# Fitting an antibody to a DUF2493 domain-containing protein

How can an antibody cover a surface where oily side chains lie among charged lysines, a glutamine and exposed backbone? Burying nonpolar groups is generally favorable, but polar groups that lose their water need new partners. This site on a DUF2493 domain-containing protein presents both kinds of group across helices, strands and loops.

Target sequence: MKVIIAGGRDFQDYDTLKLKCNFTLSKSIDVEVVSGTCKGVDLLGERYAKEKDYPVKQFPADWSKGKSAGPIRNKQMAEYADGLIAFWDGKSKGTKNMIDLALSKGLKVQVYNY

Starting antibody Fv: VH: QVQLVQSGAEVKKPGASVKVSCKASGYTITDYFMHWVRQAPGQGLEWMGRIFPLIDYTKYAPRLQDRVTMTRDTSTSTVYMELSSLRSEDTAVYYCARLGFFYDDYWGQGTTVTVSS VL: DVVMTQSPLSLPVTLGQPASISCKSSQSLLFGGNPNDLNWFQQRPGQSPRRLIYYGSKRASGVPDRFSGSGSGTDFTLKISRVEAEDVGVYYCMQDYKGGETFGQGTRLEIK

Predicted complex (target, then binder):
Amino acid sequence: MKVIIAGGRDFQDYDTLKLKCNFTLSKSIDVEVVSGTCKGVDLLGERYAKEKDYPVKQFPADWSKGKSAGPIRNKQMAEYADGLIAFWDGKSKGTKNMIDLALSKGLKVQVYNY
Amino acid sequence: QVQLVQSGAEVKKPGASVKVSCKASGYTITDYFMHWVRQAPGQGLEWMGRIFPLIDYTKYAPRLQDRVTMTRDTSTSTVYMELSSLRSEDTAVYYCARLGFFYDDYWGQGTTVTVSS
Amino acid sequence: DVVMTQSPLSLPVTLGQPASISCKSSQSLLFGGNPNDLNWFQQRPGQSPRRLIYYGSKRASGVPDRFSGSGSGTDFTLKISRVEAEDVGVYYCMQDYKGGETFGQGTRLEIK
């Protein structure tokens, strides 16, 4: 299971992220965490992967491409991964873009609203 | 405890529309897909589509995409399936189902829709 | 769209004997070394469907160990090691690989 863990840059509640990811991934096997490398949920997801001894695949944005860098990186992640676990404040456009791309690519999607 | 409760049986004439409701309780409906599956008498299961209630995102089976619409009302924790231009072959039991990552499936009780002239 | 083809469509079995149901997909359900997105469902008479197997071979909660799934890519098998009276019903394979879900036609299992 290649799973994107993505969400708000302002999210810092690792204990909640850990509980939700443990629950969501409880029946998954061969887990690899896919990270967009942003602060907040992306980095907490990498910490989660390290604690679980899961491999991490990073997709950093190429910010030299301007405003499209984030969406381009998110599309690459959606093409690579099998699922998305998102932590979304209901407002972040970057997190909505990731959710929309995951849905359009037919990924398994779980969103936790905060 | 998760529960999916569907609206009651319907009898329709050809060319009409039907709208079936699925009210969810025991979980947050914006966190999960809701699927619709139908089964004609003596026939197999047919996946109709899914909705992600958090955003108005839908995906429909290609065979039905011109006639099916799925909507939600998050304030009442309810998902709807509407099938238009009804034909006799649309006579079936219609199920809503929560199918997802967890493989902890929940099915509605089914709604019988009968299309007869 | 992914087409799922089951065989046989009707399976009369003697009580206590093994049963085997085949499912073939029109495209591979294997991706990147991950498990196949192939499921088996059971529908007993008058009941909603129940998941038996996910990822091609993993038993869902509460499913007896006489049920087993095998196969990879395009070819999958559900086996019942010893059929019991409660196993009467229709069995469906279902793919949930990227782009939507599709069921096989179903296999009706009966005690002869």

HC and LC mark the antibody's heavy and light chains, and numbering runs sequentially along each chain rather than by an antibody scheme. All structures and binding effects here are computed, not measured, and may be mistaken. Each round is compared with the parent sequence, the best design up to that point.

## Round 1: HC F101Y

HC F101, in CDR-H3, rests against target M1, T24, G83, K108, V109 and Q110. What does adding a hydroxyl to its ring do?

Prediction: The variant comes out about level, and the parent sequence stays. Tyrosine keeps only the contact with target K108, while neighboring HC F102 gains K108 and loses target F23 and K27. The contacts do not explain why these losses cost so little.

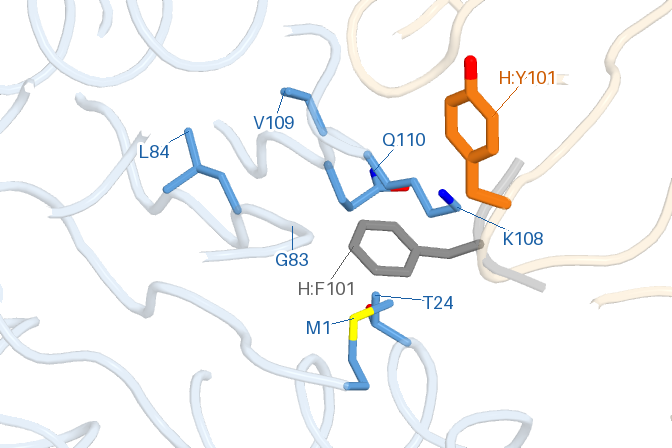
HC F101Y, with the old side chain gray, the new one orange, and target residues including M1, T24 and K108 blue. These views use one predicted model apiece and draw its polar contacts as dashes; some don't hold up in repeat predictions, and the text doesn't count them.

## Round 2: HC F101W

How does tryptophan fare in place of the same phenylalanine, among target M1, T24 and K108?

Prediction: This change is expected to enhance affinity and is carried forward. Tryptophan keeps most of the old contacts, giving up target V109 but reaching L84 and I85. Its larger ring system probably fills this partly nonpolar space more completely.

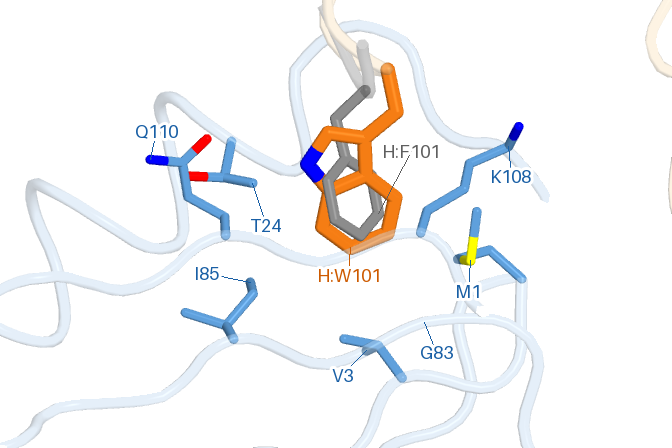
HC F101W among target M1, T24, I85, K108 and Q110.

## Round 3: LC N34G

In the parent sequence, LC N34 of CDR-L1 hydrogen-bonds to target D82 and the backbone of M1. What happens when glycine removes its side chain?

Prediction: The change is predicted to be harmless, but brings no gain and is not kept. Glycine makes no lasting contact with the target. The lost bonds may be worth little more than bonds to water.

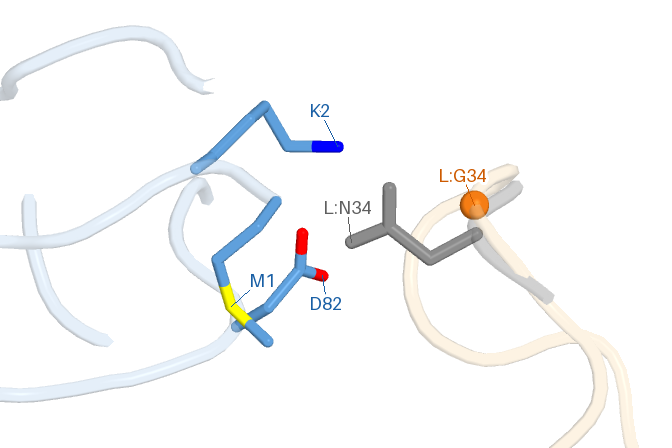
LC N34G beside target M1, K2 and D82.

## Round 4: LC G32I

LC G32, also in CDR-L1, hydrogen-bonds through its backbone to target K2. What follows if it becomes isoleucine?

Prediction: The variant comes out behind and is set aside. Isoleucine only grazes target K2, the bond disappears, and CDR-H1 loses contacts with target V109 and Y112. A branched side chain may hinder a loop shape that glycine allows.

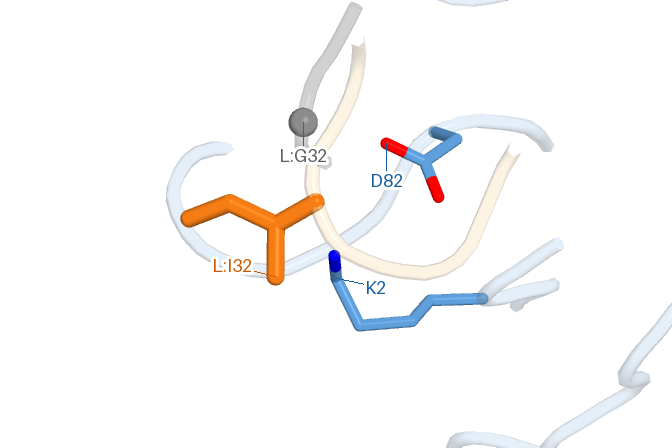
LC G32I near target K2 and D82.

## Round 5: HC Y32F

HC Y32, in CDR-H1, lies against target Q110. What is the effect of removing its hydroxyl?

Prediction: The change is predicted to be helpful and joins HC F101W in the parent sequence. Phenylalanine keeps target Q110 and adds F23, while HC W101 trades target G83 and L84 for L25. A less polar ring plausibly suits target F23, enough to offset a lost salt bridge between LC D96 and target K108.

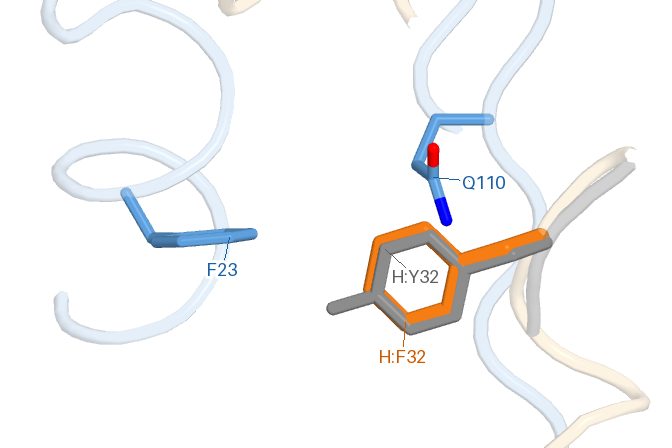
HC Y32F with target F23 and Q110.

## Round 6: HC F102D + LC G99T

HC F102, in CDR-H3, covers target F23 and T24, while LC G99, in CDR-L3, just brushes target G106. How do aspartate and threonine compare in their places?

Prediction: Together they are expected to reduce affinity sharply, and neither is kept. Aspartate makes a backbone hydrogen bond to target K27 but leaves F23 and T24, and threonine finds no stable partner. Swapping a ring for a charge beside a nonpolar patch is a likely cause, although neither change is tested alone.

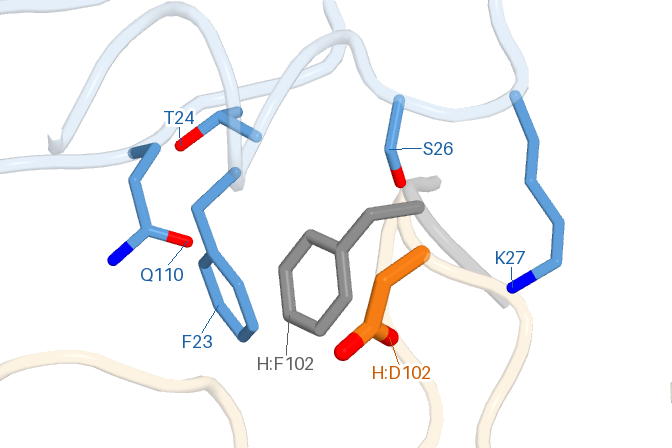
HC F102D near target F23, T24 and K27.

## Round 7: LC F31L

The ring of LC F31, in CDR-L1, leans on target D82. What if the smaller leucine takes over?

Prediction: Modelled binding is about the same, so phenylalanine stays. Leucine only skims target D82 and K108, while LC D96 regains its salt bridge to K108. A ring against a carboxylate may offer little to begin with.

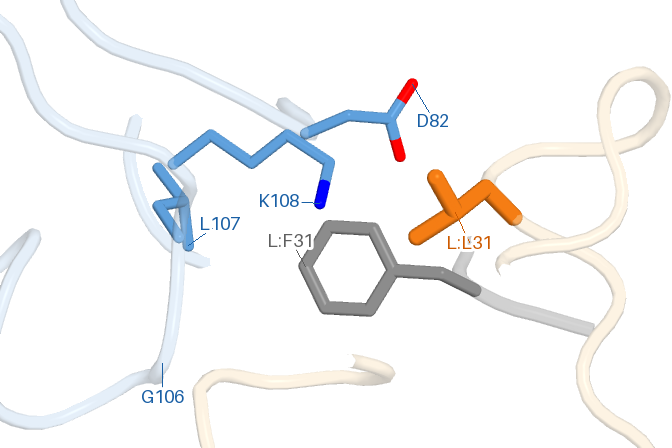
LC F31L beside target D82 and K108.

## Round 8: HC D31L + HC F102Y

HC D31, in CDR-H1, touches target Y112 and hydrogen-bonds through its backbone to Q110. HC F102 sits on target F23 and T24. What comes of leucine at the first position and tyrosine at the second?

Prediction: The pair is predicted to be harmful and is dropped. Leucine keeps the backbone bond but loses target Y112. Tyrosine retains the old packing and hydrogen-bonds to target Q110 and Y112. However, HC F32 loses target F23 and Q110, and HC F33 loses target V109. A loosened CDR-H1 may outweigh the new bonds, though neither change can be singled out.

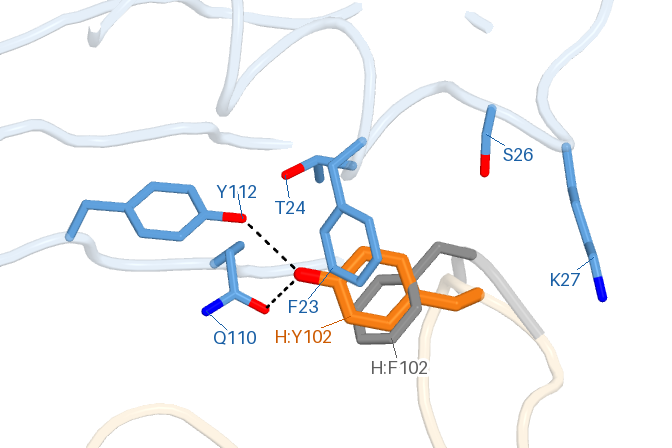
HC F102Y with target F23, T24, Q110 and Y112.

## Round 9: LC N34H

In the current parent sequence, LC N34 has no persistent contact with the target. How does histidine do here?

Prediction: It comes out neither ahead nor behind and is not adopted. Histidine makes only glancing contact with target I29, D30 and D82. Together with the glycine variant, this suggests that the position contributes little.

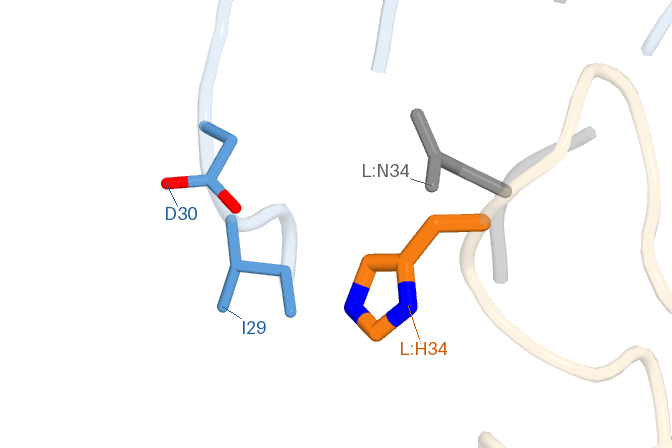
LC N34H near target I29 and D30.

## Round 10: HC F33W + HC F102Y

HC F33, in CDR-H1, meets target L103 and V109, and HC F102 still covers target F23 and T24. What happens with tryptophan at 33 and tyrosine at 102?

Prediction: The pair comes out far ahead, and both changes enter the parent sequence. Tryptophan stays on target L103 and hydrogen-bonds to Q110 and the backbone of V109. Tyrosine adds target Q110 to the old packing. HC W101 also bonds to the target V109 backbone, and HC D31 forms a salt bridge with target K20.

These rings probably succeed by covering nonpolar surface while satisfying polar groups. The contrast with round 8 hints at a role for HC W33, but neither change is isolated.

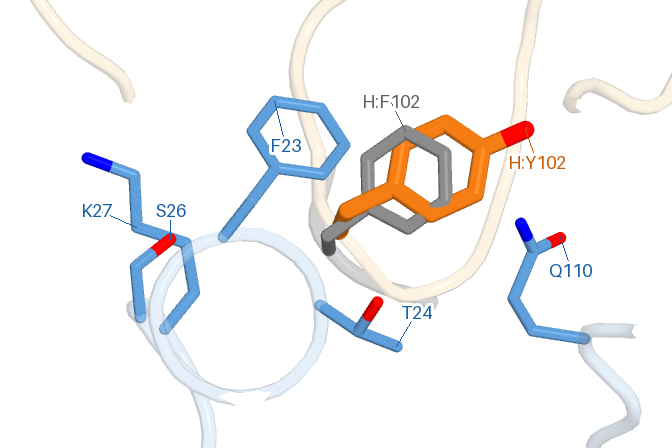
HC F102Y against target F23, T24 and Q110.

## Round 11: HC Y102Q

HC Y102 now spans target F23, T24 and Q110. What does a flexible, neutral glutamine do there?

Prediction: The swap is predicted to be harmless, though tyrosine is retained. Glutamine still touches target F23 and gains a backbone hydrogen bond to K27, while HC W33 loses its bond to target Q110 and HC W101 its bond to target V109. Gains may balance losses, and a ring at 102 appears dispensable in this setting.

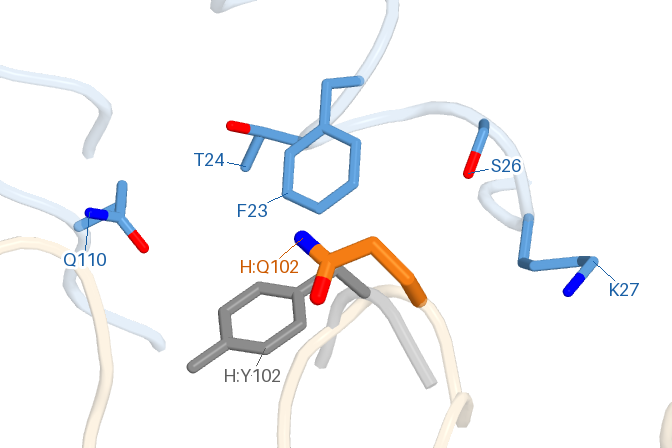
HC Y102Q beside target F23, T24 and K27.

## Round 12: HC D31W

HC D31 pairs with the charge of target K20, touches Y112 and bonds through its backbone to Q110. How does tryptophan compare?

Prediction: Affinity is expected to stay much the same, and so aspartate remains. Tryptophan preserves the backbone bond, lies against target K20 and Y112, and hydrogen-bonds to N113. These contacts plausibly make up for the missing salt bridge.

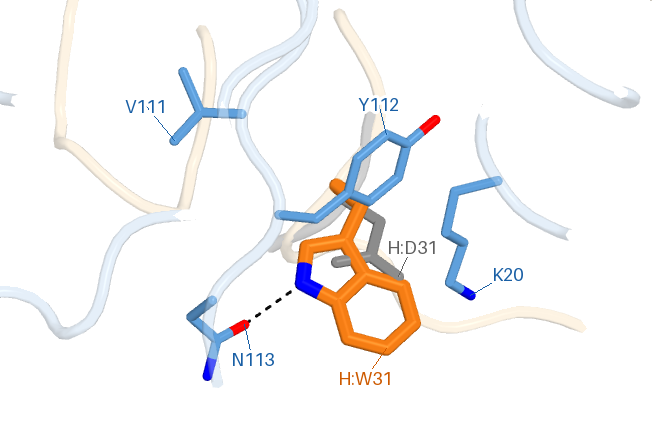
HC D31W with target K20, Y112 and N113.

## Round 13: HC I55F

HC I55, in CDR-H2, contacts target W88. What results from putting phenylalanine there?

Prediction: This change is expected to reduce affinity and is rejected. The ring keeps target W88 and reaches I99, L103 and V111, but the hydrogen bonds from HC W33 to target Q110 and from HC W101 to target V109 vanish. The extra bulk may shift how the antibody sits, at a cost that the new packing does not repay.

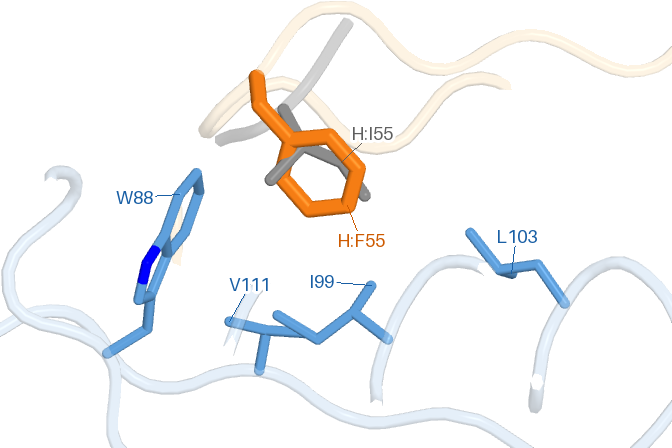
HC I55F among target W88, I99, L103 and V111.

## Round 14: HC T30K

HC T30, in CDR-H1, scarcely reaches target V111. What does a long, positively charged lysine bring?

Prediction: The variant roughly ties with the parent sequence, which stands. Lysine brushes target N113, and HC D31 loses its salt bridge to target K20. Both position 30 and that bridge seem to matter little.

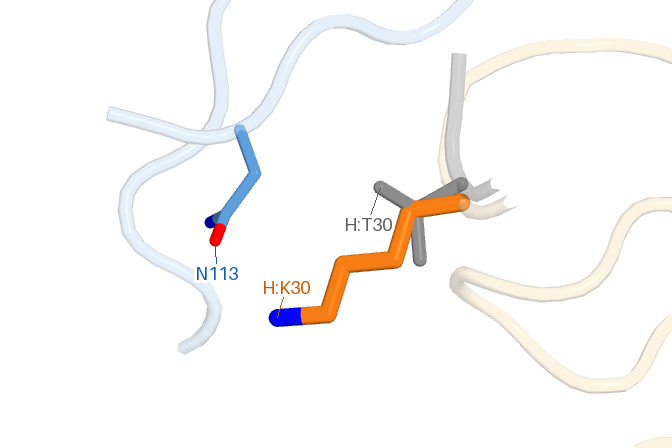
HC T30K near target N113.

## Round 15: HC F52E + HC Y102I

HC F52, in CDR-H2, presses on target V111, and HC Y102 on target F23, T24 and Q110. How do glutamate and isoleucine fare in their places?

Prediction: The combination comes out behind and is not kept. Glutamate hardly meets target V111, and isoleucine holds F23 and T24 but not Q110. The same tryptophan hydrogen bonds disappear as in round 13. A charge beside nonpolar V111 is a plausible cause, but the effects of the two changes cannot be separated.

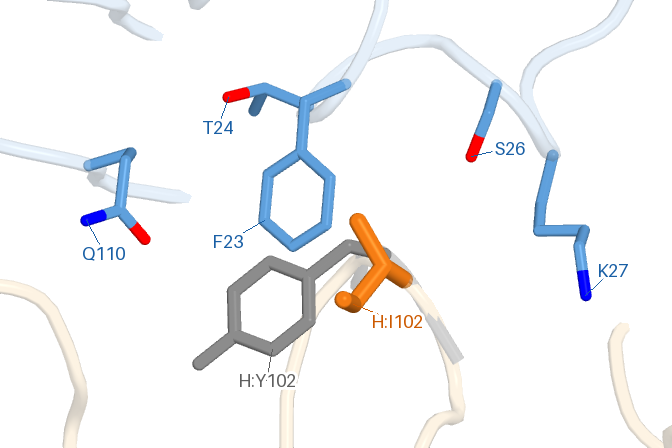
HC Y102I with target F23, T24 and Q110.

## Which design ranks highest?

The round 10 design, carrying HC Y32F+F33W+F101W+F102Y and an unchanged light chain, comes out far ahead of the start in the prediction. Its interface is modelled with confidence.

Final sequence: VH: QVQLVQSGAEVKKPGASVKVSCKASGYTITDFWMHWVRQAPGQGLEWMGRIFPLIDYTKYAPRLQDRVTMTRDTSTSTVYMELSSLRSEDTAVYYCARLGWYYDDYWGQGTTVTVSS VL: DVVMTQSPLSLPVTLGQPASISCKSSQSLLFGGNPNDLNWFQQRPGQSPRRLIYYGSKRASGVPDRFSGSGSGTDFTLKISRVEAEDVGVYYCMQDYKGGETFGQGTRLEIK

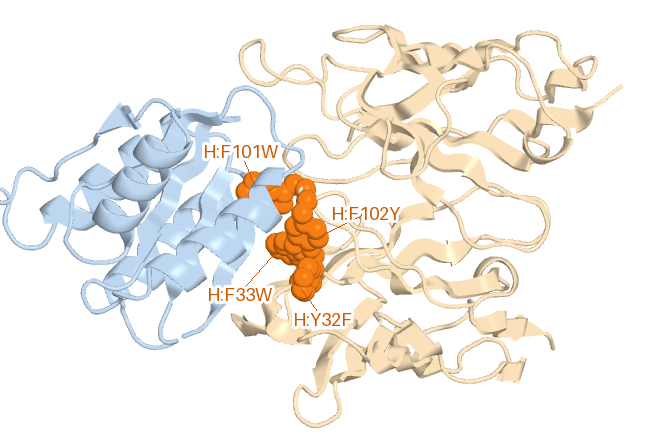
The whole final complex, with the target pale blue, the antibody pale orange, and side chains that differ from the start as orange spheres.

## What does this target want from a binder?

The predictions favor heavy-chain rings gathered around the target strand from K108 to V111 and the helix bearing F23 and T24. Tryptophan suits HC 101, and phenylalanine suits HC 32. Tryptophan at HC 33 is favored together with tyrosine at HC 102, where glutamine also serves. Nonpolar HC F52 and I55 cover target V111 and W88. On the light chain, LC D37 pairs with target K108, though its importance is untested, and glycine is preferred to isoleucine at LC 32.

HC 30, HC 31, LC 31 and LC 34 tolerate the single changes tried without predicted gain. The predictions argue against phenylalanine at HC 55 and, less certainly because they come in pairs, against leucine at HC 31 and acidic side chains at HC 52 or 102. Added bulk appears most useful where it leaves neighboring hydrogen bonds intact.